Interviewer: What surface does this minibinder cover?

Designer: A largely helical face of a DUF1311 domain-containing protein, where hydrophobic side chains lie among charged ones beside a glycine-rich loop. The complexes are modelled, and every binding outcome is a prediction drawn from them, not a measurement.

Interviewer: The target sequence is: MIPILAAILLSGQAIETAPADCSKAMTTPEINACAGLDLERETARMERYLAAARTRARELDAVDDVRDRSHQQVYLQNAQKAWEAYAAIVCDGVYDEWKGGTIRNAMYIGCQVEMTRERTRVIWRDYLTYADSTPPILPEPVDPATDAP

The 78-residue starting binder is: QEERIYEAFYRIYRKYRRQFIRLIHLYRARDEDNDDYFPESIQELLAEADGDDRPIIIRMLQFMFGMTEEELEDILDR

A model of the two together, with the target as the first chain:
């Protein structure tokens, strides 16, 4: 939400200064730019996994007998909202703690990247796998996120 | 894929969070009456750290507090 957009706006300046190869980022602006690009990639991956999880939750809730019907869609939606609020607070706390330091923005974006990677893994584990040997709906996420179709 | 430096910084911060919070607090509270506590806290952190983590911690100290390699060496020799 706003924290993601704010990070993108900060990274917008950083994208204009990002080196062609982020493995070669050496200055604070370059480090921040590359972290911002990673956050965009991780956020997009989380959103793809969340969309797949919503479809699965709908299928899990689709039973004829209302007494047997689950509420996976509601819990997934509420968990995601709570996670977004939680992640914003956690990473704002990191940002506040590093006030005055030259790596403040890198720590902030790094917090968001790690929180987002962790959330994607939880979404995958809880909604996109099966108890048996059936292949997962989407691959187990590995770090870092890549550009995916 | 190779871990980027900002990822290493955040991972190391999480691993040694209590020590970093104490360091930042001591640095901000520094004055003429208490200037030994900050170097002592750096010594403690580096002594407790895993060997593979030490270069990253040193880099973070340089970035966060503007410390030179000489200044860190002086602290470690205390």

Each step mutates the baseline, the best design so far. Does changing the binder's glutamine 1 to asparagine and arginine 14 to lysine leave binding intact?

Designer: Yes, and predicted binding improves greatly, so both carry forward. Position 1 still only grazes target Pro144. In helix 1, Lys14 keeps the salt bridge to target Glu114 but loses that to Glu118. Elsewhere, binder Arg59 and Phe63 gain backbone hydrogen bonds to the target, and Phe63 meets target Ile31. Those gains may help, but neither mutation can be credited alone.

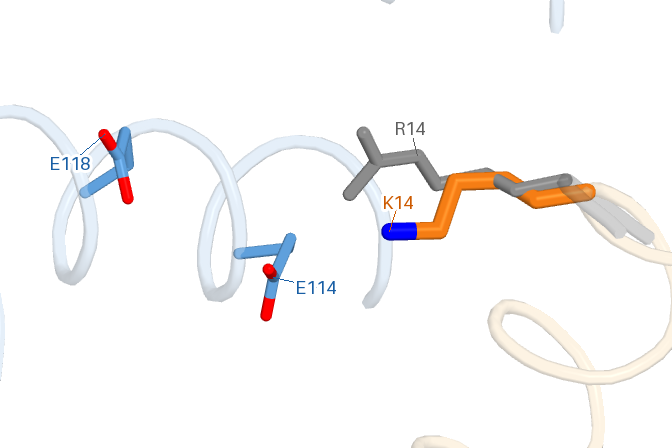
Arginine 14 to lysine near target Glu114 and Glu118, with the old side chain gray, the new one orange and target residues blue. Dashes in these pictures mark polar contacts in a single prediction; only those that persist from model to model count as bonds in the text.

Interviewer: Isoleucine 21 to leucine: good idea or bad idea for binding?

Designer: Neither, really. Predicted binding holds steady, and the baseline stays. These similarly sized helix 1 side chains both rest against target Glu97.

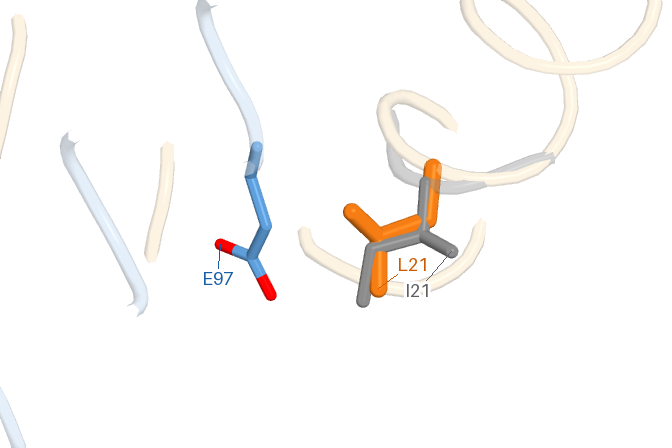
Isoleucine 21 to leucine beside target Glu97.

Interviewer: Does glutamate 2 to leucine weaken or strengthen the association?

Designer: It weakens it sharply in the prediction. Glu2, in the opening loop, only brushes target Ser23, yet the variant cannot be placed reliably on the target. That faint contact doesn't explain the loss.

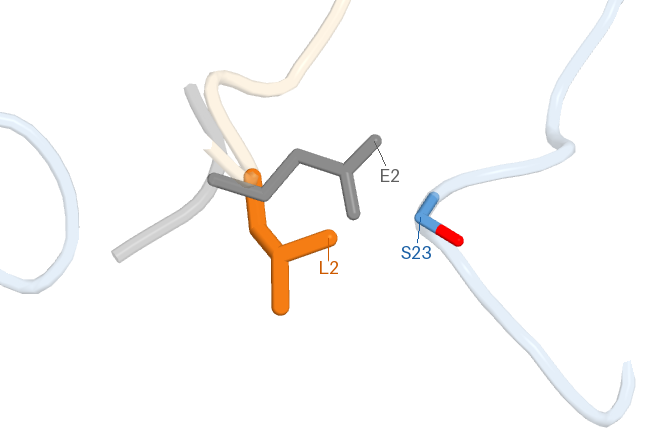
Glutamate 2 to leucine near target Ser23.

Interviewer: Is the phenylalanine 9 to valine variant worse at binding than the baseline?

Designer: Yes, it's predicted to be far worse. Phe9 in helix 1 leans on target Ile103, and with valine no dependable arrangement emerges. Valine may be too short to fill that space, and it suits helices less well.

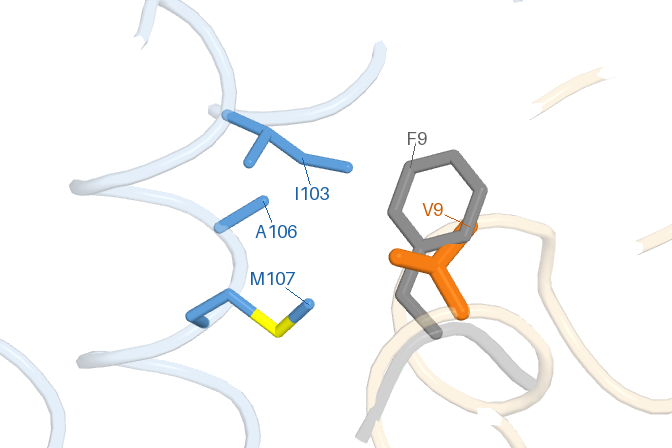
Phenylalanine 9 to valine with target Ile103, Ala106 and Met107.

Interviewer: Does binding survive tyrosine 10 to phenylalanine with arginine 28 to alanine?

Designer: No, modelled binding is badly impaired, and the binder's placement becomes uncertain. In the baseline's helix 1, Tyr10 lies against target Val94, Gly110, Cys111 and Glu114, while Arg28 hydrogen-bonds to the target backbone at Glu97 and Lys99. Both mutations remove polar groups, and this step cannot separate their effects.

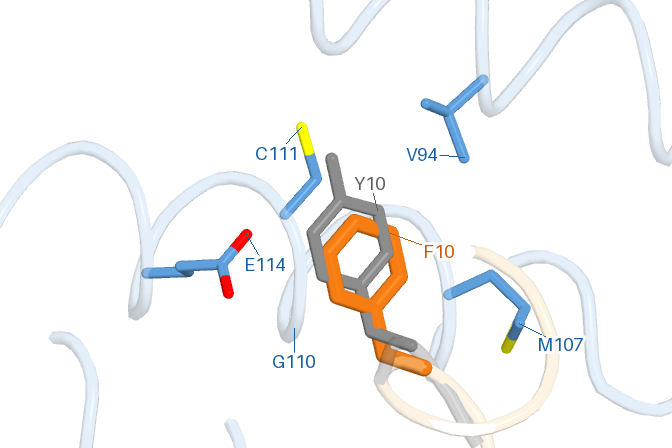
Tyrosine 10 to phenylalanine among target Val94, Gly110, Cys111 and Glu114.

Interviewer: Asparagine 1 to glutamine plus arginine 4 to serine: good idea or bad?

Designer: Bad; predicted binding drops steeply, with no trustworthy bound position. Position 1 hardly meets the target, whereas Arg4, in the same loop, touches target Cys22 and forms a salt bridge with Asp38. Losing that charge pair is a plausible cause, though it isn't isolated.

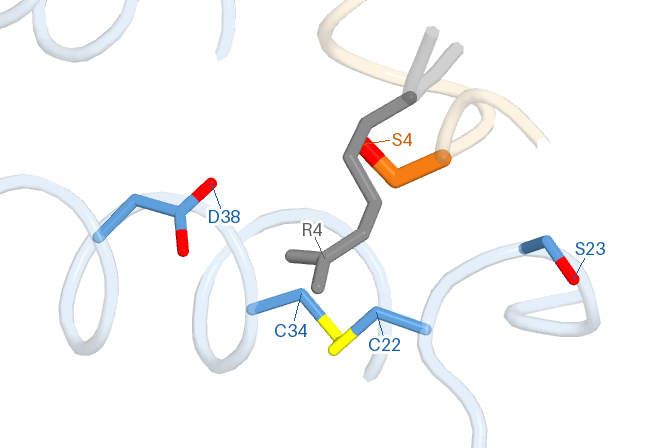
Arginine 4 to serine near target Cys22 and Asp38.

Interviewer: Does methionine 64 to glutamate loosen or tighten the association?

Designer: It's predicted to loosen it greatly. Met64 in helix 3 nestles against target Trp98 and Ile103. Glutamate still meets Trp98 and adds hydrogen bonds to the target backbone at Thr102 and Ile103, but binder Tyr6, Phe20 and Arg59 lose contacts. Burying a charge beside hydrophobic residues probably costs more than the new bonds repay.

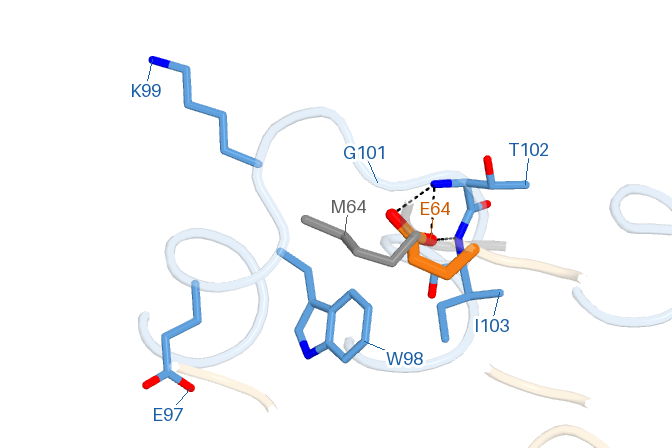
Methionine 64 to glutamate with target Trp98, Gly101, Thr102 and Ile103.

Interviewer: Is glutamate 7 to valine with phenylalanine 63 to threonine worse than the baseline?

Designer: Yes, far worse by prediction, and no reliable complex results. Glu7 in helix 1 pairs with target Arg117, despite target Asp38 nearby. Phe63 in helix 3 touches target Ile31 and Ile103 and bonds through its backbone to Thr102. Losing the charge, the hydrophobic bulk or both could be responsible.

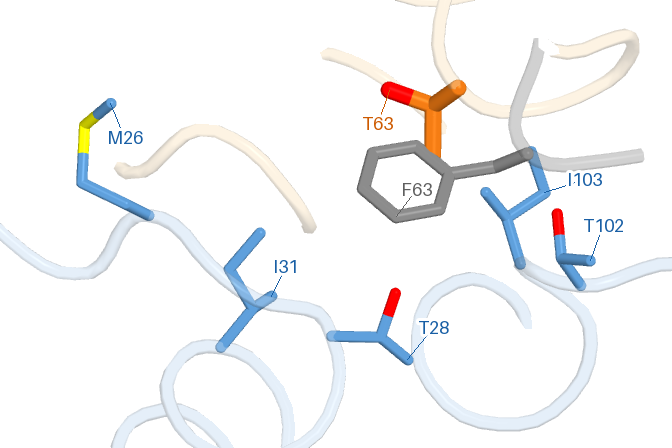
Phenylalanine 63 to threonine near target Ile31, Thr102 and Ile103.

Interviewer: Does phenylalanine 9 to tyrosine leave binding intact?

Designer: Yes, and it improves predicted binding, so Tyr9 joins the baseline. The ring stays against target Ile103 and now reaches Ala106, although binder Phe63 and Met64 lose some packing. Keeping the ring while extending its reach may be what helps.

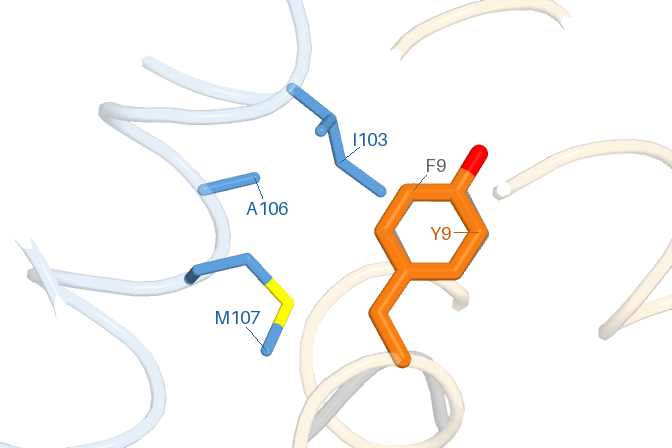
Phenylalanine 9 to tyrosine with target Ile103, Ala106 and Met107.

Interviewer: Is phenylalanine 63 to asparagine a good idea or a bad one?

Designer: A bad one; computed affinity falls. The backbone bonds to target Thr102 persist, and Asn63 touches target Ile103, while binder Tyr9 leaves target Ala106. A polar amide may be a poor neighbour for that isoleucine.

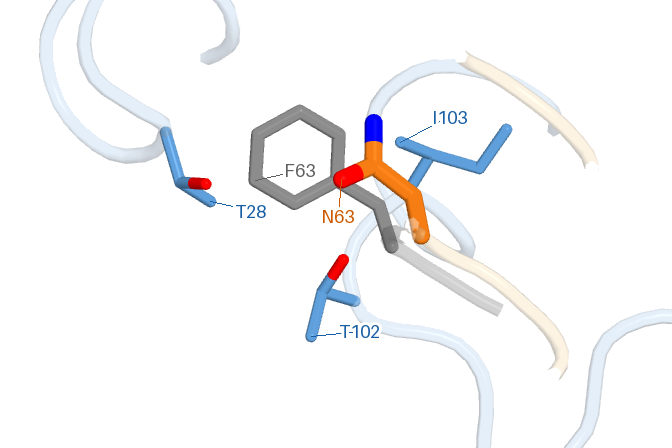
Phenylalanine 63 to asparagine beside target Thr28, Thr102 and Ile103.

Interviewer: Do tyrosine 10 to phenylalanine and lysine 14 to asparagine weaken or strengthen the association?

Designer: Together they weaken it greatly in the model. Phe10 keeps tyrosine's partners and adds target Met107, but Asn14 gives up the salt bridge to target Glu114. Binder Phe20 and Ile24 also slip off target Trp98. The missing charge pair may matter, though so may the missing hydroxyl.

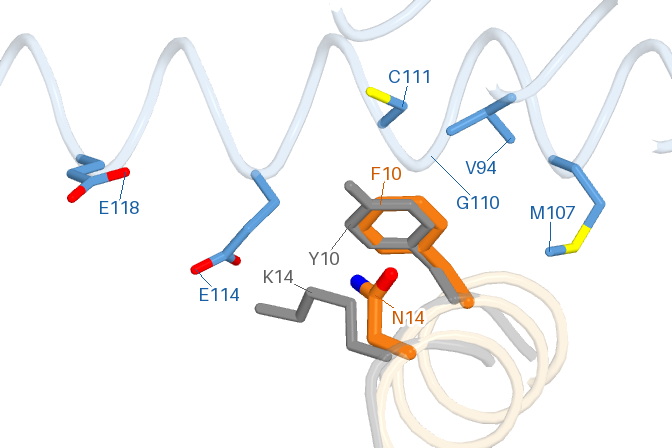
Tyrosine 10 to phenylalanine and lysine 14 to asparagine near target Val94, Met107 and Glu114.

Interviewer: Is arginine 28 to alanine, by itself, worse than the baseline?

Designer: Yes, predicted binding is much worse. Alanine cannot reproduce arginine's hydrogen bonds to the target backbone at Glu97 and Lys99, and binder Tyr6, Tyr9 and Ile24 lose contacts too. That suggests Arg28 anchors this end of helix 1.

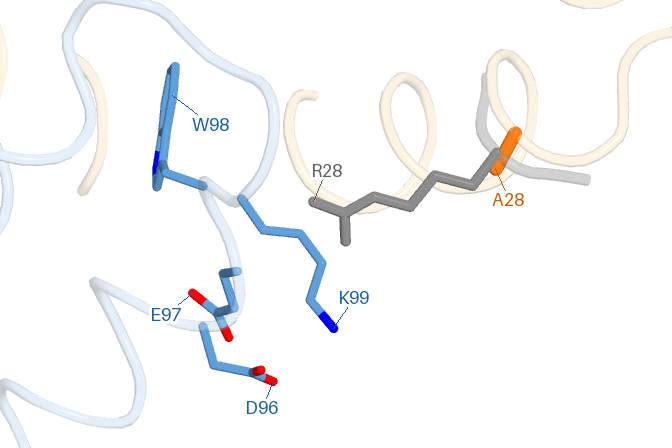
Arginine 28 to alanine beside target Glu97, Trp98 and Lys99.

Interviewer: Does binding hold up under arginine 4 to tyrosine and methionine 64 to leucine?

Designer: No, it's predicted to suffer severely. Tyr4 lies against target Cys22, Ser23 and Asp38 but cannot form arginine's salt bridge. Leu64 still touches target Trp98, while binder Phe20 no longer does. Either mutation could contribute.

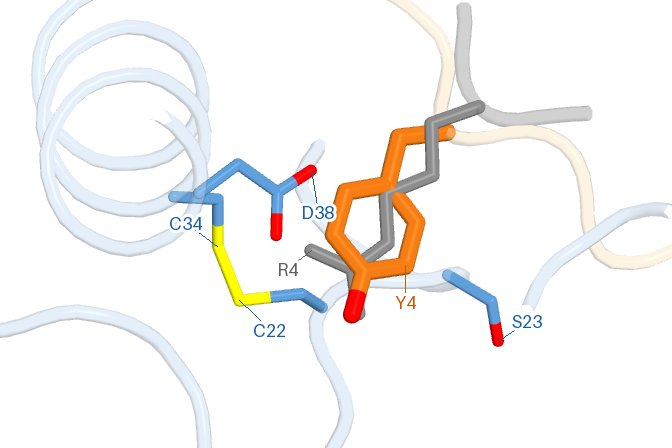
Arginine 4 to tyrosine with target Cys22, Ser23 and Asp38.

Interviewer: And arginine 4 to lysine with methionine 64 to leucine: good idea or bad?

Designer: Bad; expected affinity drops sharply. Lys4 preserves the salt bridge to target Asp38, and Leu64 meets target Trp98, but binder Phe20 and Ile24 lose that ring. Keeping the positive charge is not enough here. The shared leucine is a suspect in both steps, but neither isolates it.

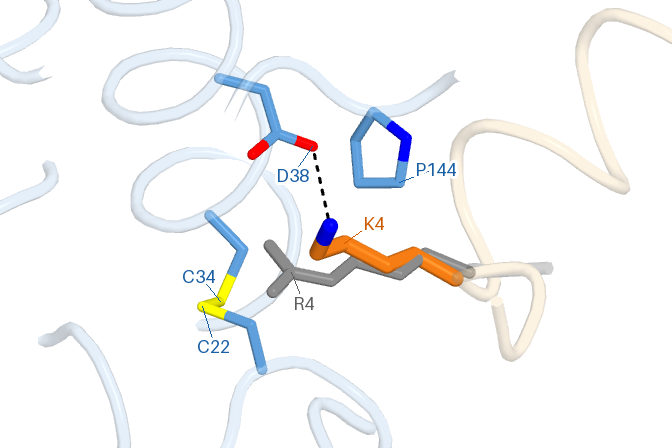
Arginine 4 to lysine near target Cys22 and Asp38.

Interviewer: Does tyrosine 10 to valine with lysine 14 to tryptophan weaken or strengthen binding?

Designer: It weakens predicted binding. The smaller Val10 reaches only target Met107 and Gly110. Trp14 trades the salt bridge with target Glu114 for contact with Val90 and Val94. That new hydrophobic contact apparently doesn't make up for what the pair removes.

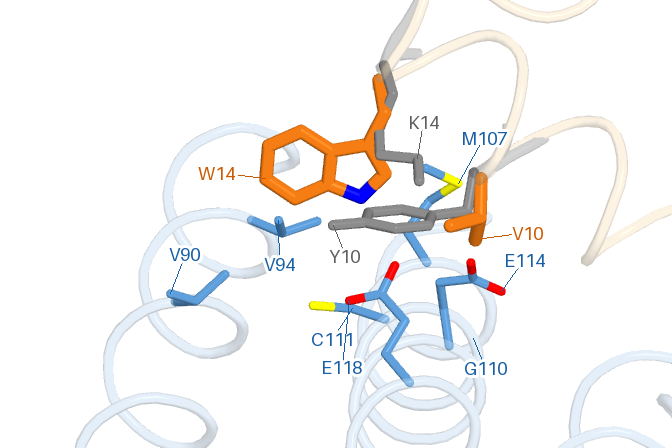
Tyrosine 10 to valine and lysine 14 to tryptophan among target Val90, Val94, Met107, Gly110 and Glu114.

Interviewer: Is phenylalanine 63 to methionine worse than the baseline?

Designer: No, it's predicted to bind better, and it carries forward. Met63 keeps the backbone bonds to target Thr102 and gains contact with Ile103, though binder Tyr9 and Arg59 give up contacts. Asparagine also reaches that isoleucine, so the benefit probably lies in meeting it with a flexible, nonpolar side chain.

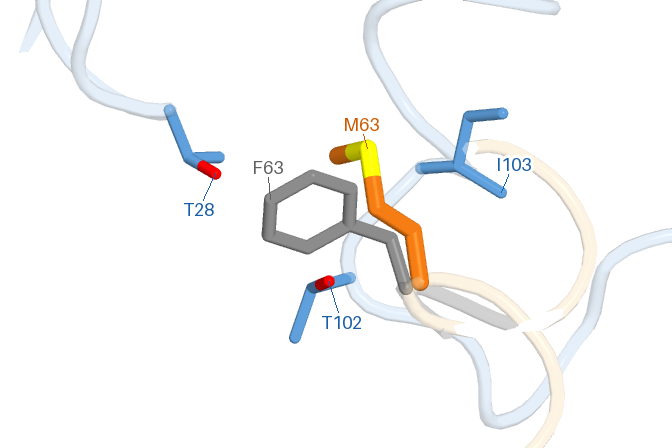
Phenylalanine 63 to methionine beside target Thr28, Thr102 and Ile103.

Interviewer: Does aspartate 33 to glutamate leave binding intact?

Designer: Yes, essentially untouched in the prediction, so the baseline keeps Asp33. This loop position has no persistent contact with the target in either form.

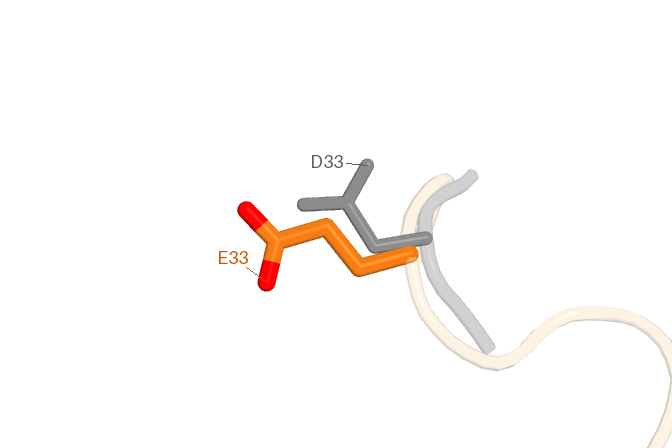
Aspartate 33 to glutamate, with no target residue close enough to draw.

Interviewer: Phenylalanine 20 to valine plus isoleucine 24 to leucine: good idea or bad?

Designer: Bad; modelled binding falls a long way. Both helix 1 positions still touch target Trp98, but position 24 loses target Glu97. Binder Arg28 and Met63 also lose some hydrogen bonding, despite new polar contacts from binder Tyr13 and Arg17. A poorer fit around the tryptophan may be the cause.

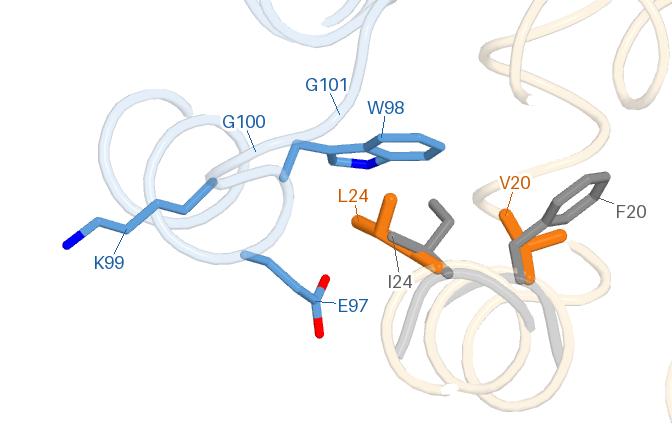
Phenylalanine 20 to valine and isoleucine 24 to leucine near target Glu97 and Trp98, with the old binder laid onto the new pose.

Interviewer: Is glutamate 7 to aspartate with tyrosine 10 to histidine worse than the baseline?

Designer: Yes, far worse in predicted binding. Asp7 retains the salt bridge to target Arg117. His10 gains a hydrogen bond to target Glu114 but loses Val94. The smaller, more polar ring may cover this patch poorly, although the shorter acid could also matter.

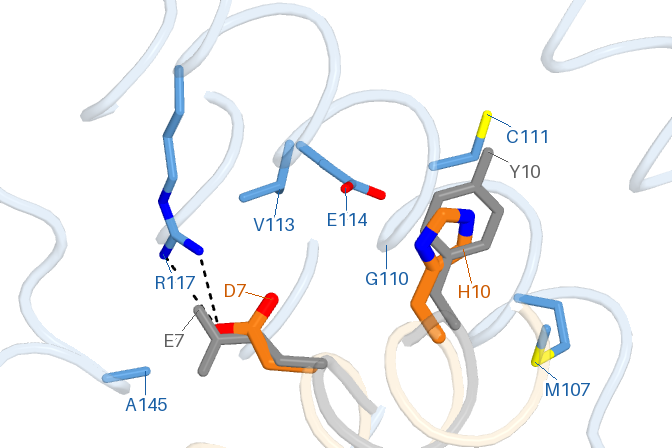
Glutamate 7 to aspartate and tyrosine 10 to histidine with target Gly110, Cys111, Glu114 and Arg117.

Interviewer: Which design comes out best overall?

Designer: The one combining glutamine 1 to asparagine, phenylalanine 9 to tyrosine, arginine 14 to lysine and phenylalanine 63 to methionine. It is predicted to bind far better than the start, with a confidently modelled interface.

Its sequence is: NEERIYEAYYRIYKKYRRQFIRLIHLYRARDEDNDDYFPESIQELLAEADGDDRPIIIRMLQMMFGMTEEELEDILDR

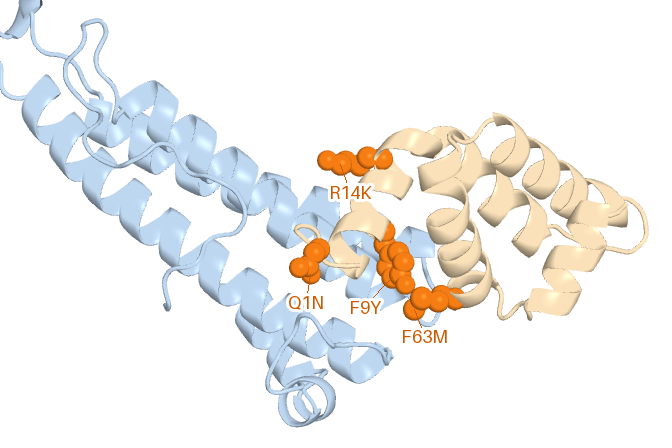
The whole final complex, with the target pale blue, the binder pale orange and side chains that differ from the start as orange spheres.

Interviewer: So what does this target want from a binder?

Designer: The predictions favor hydrophobic cover over target Trp98 and Ile103. Binder Tyr13, Phe20, Ile24, Met60 and Met64 surround the tryptophan. By the isoleucine, they favor an aromatic at binder position 9, preferably tyrosine, and a nonpolar residue at 63, preferably methionine. Binder Tyr6 and Tyr10 lay their rings over the helical surface around target Gly110.

Polar contacts frame that core: binder Arg4 with target Asp38, binder Glu7 with target Arg117, binder Lys14 with target Glu114, and binder Arg28 with the target backbone. Of these, only Arg28 is tested alone.

The predictions argue against shrinking binder position 9 or 28, putting a polar residue at 63 or an acid at 64, and replacing Glu2 with leucine. Every paired change involving binder Arg4, Tyr10, Phe20 or Ile24 also lowers predicted binding, so keeping them is the cautious choice, even when a replacement offers new contacts.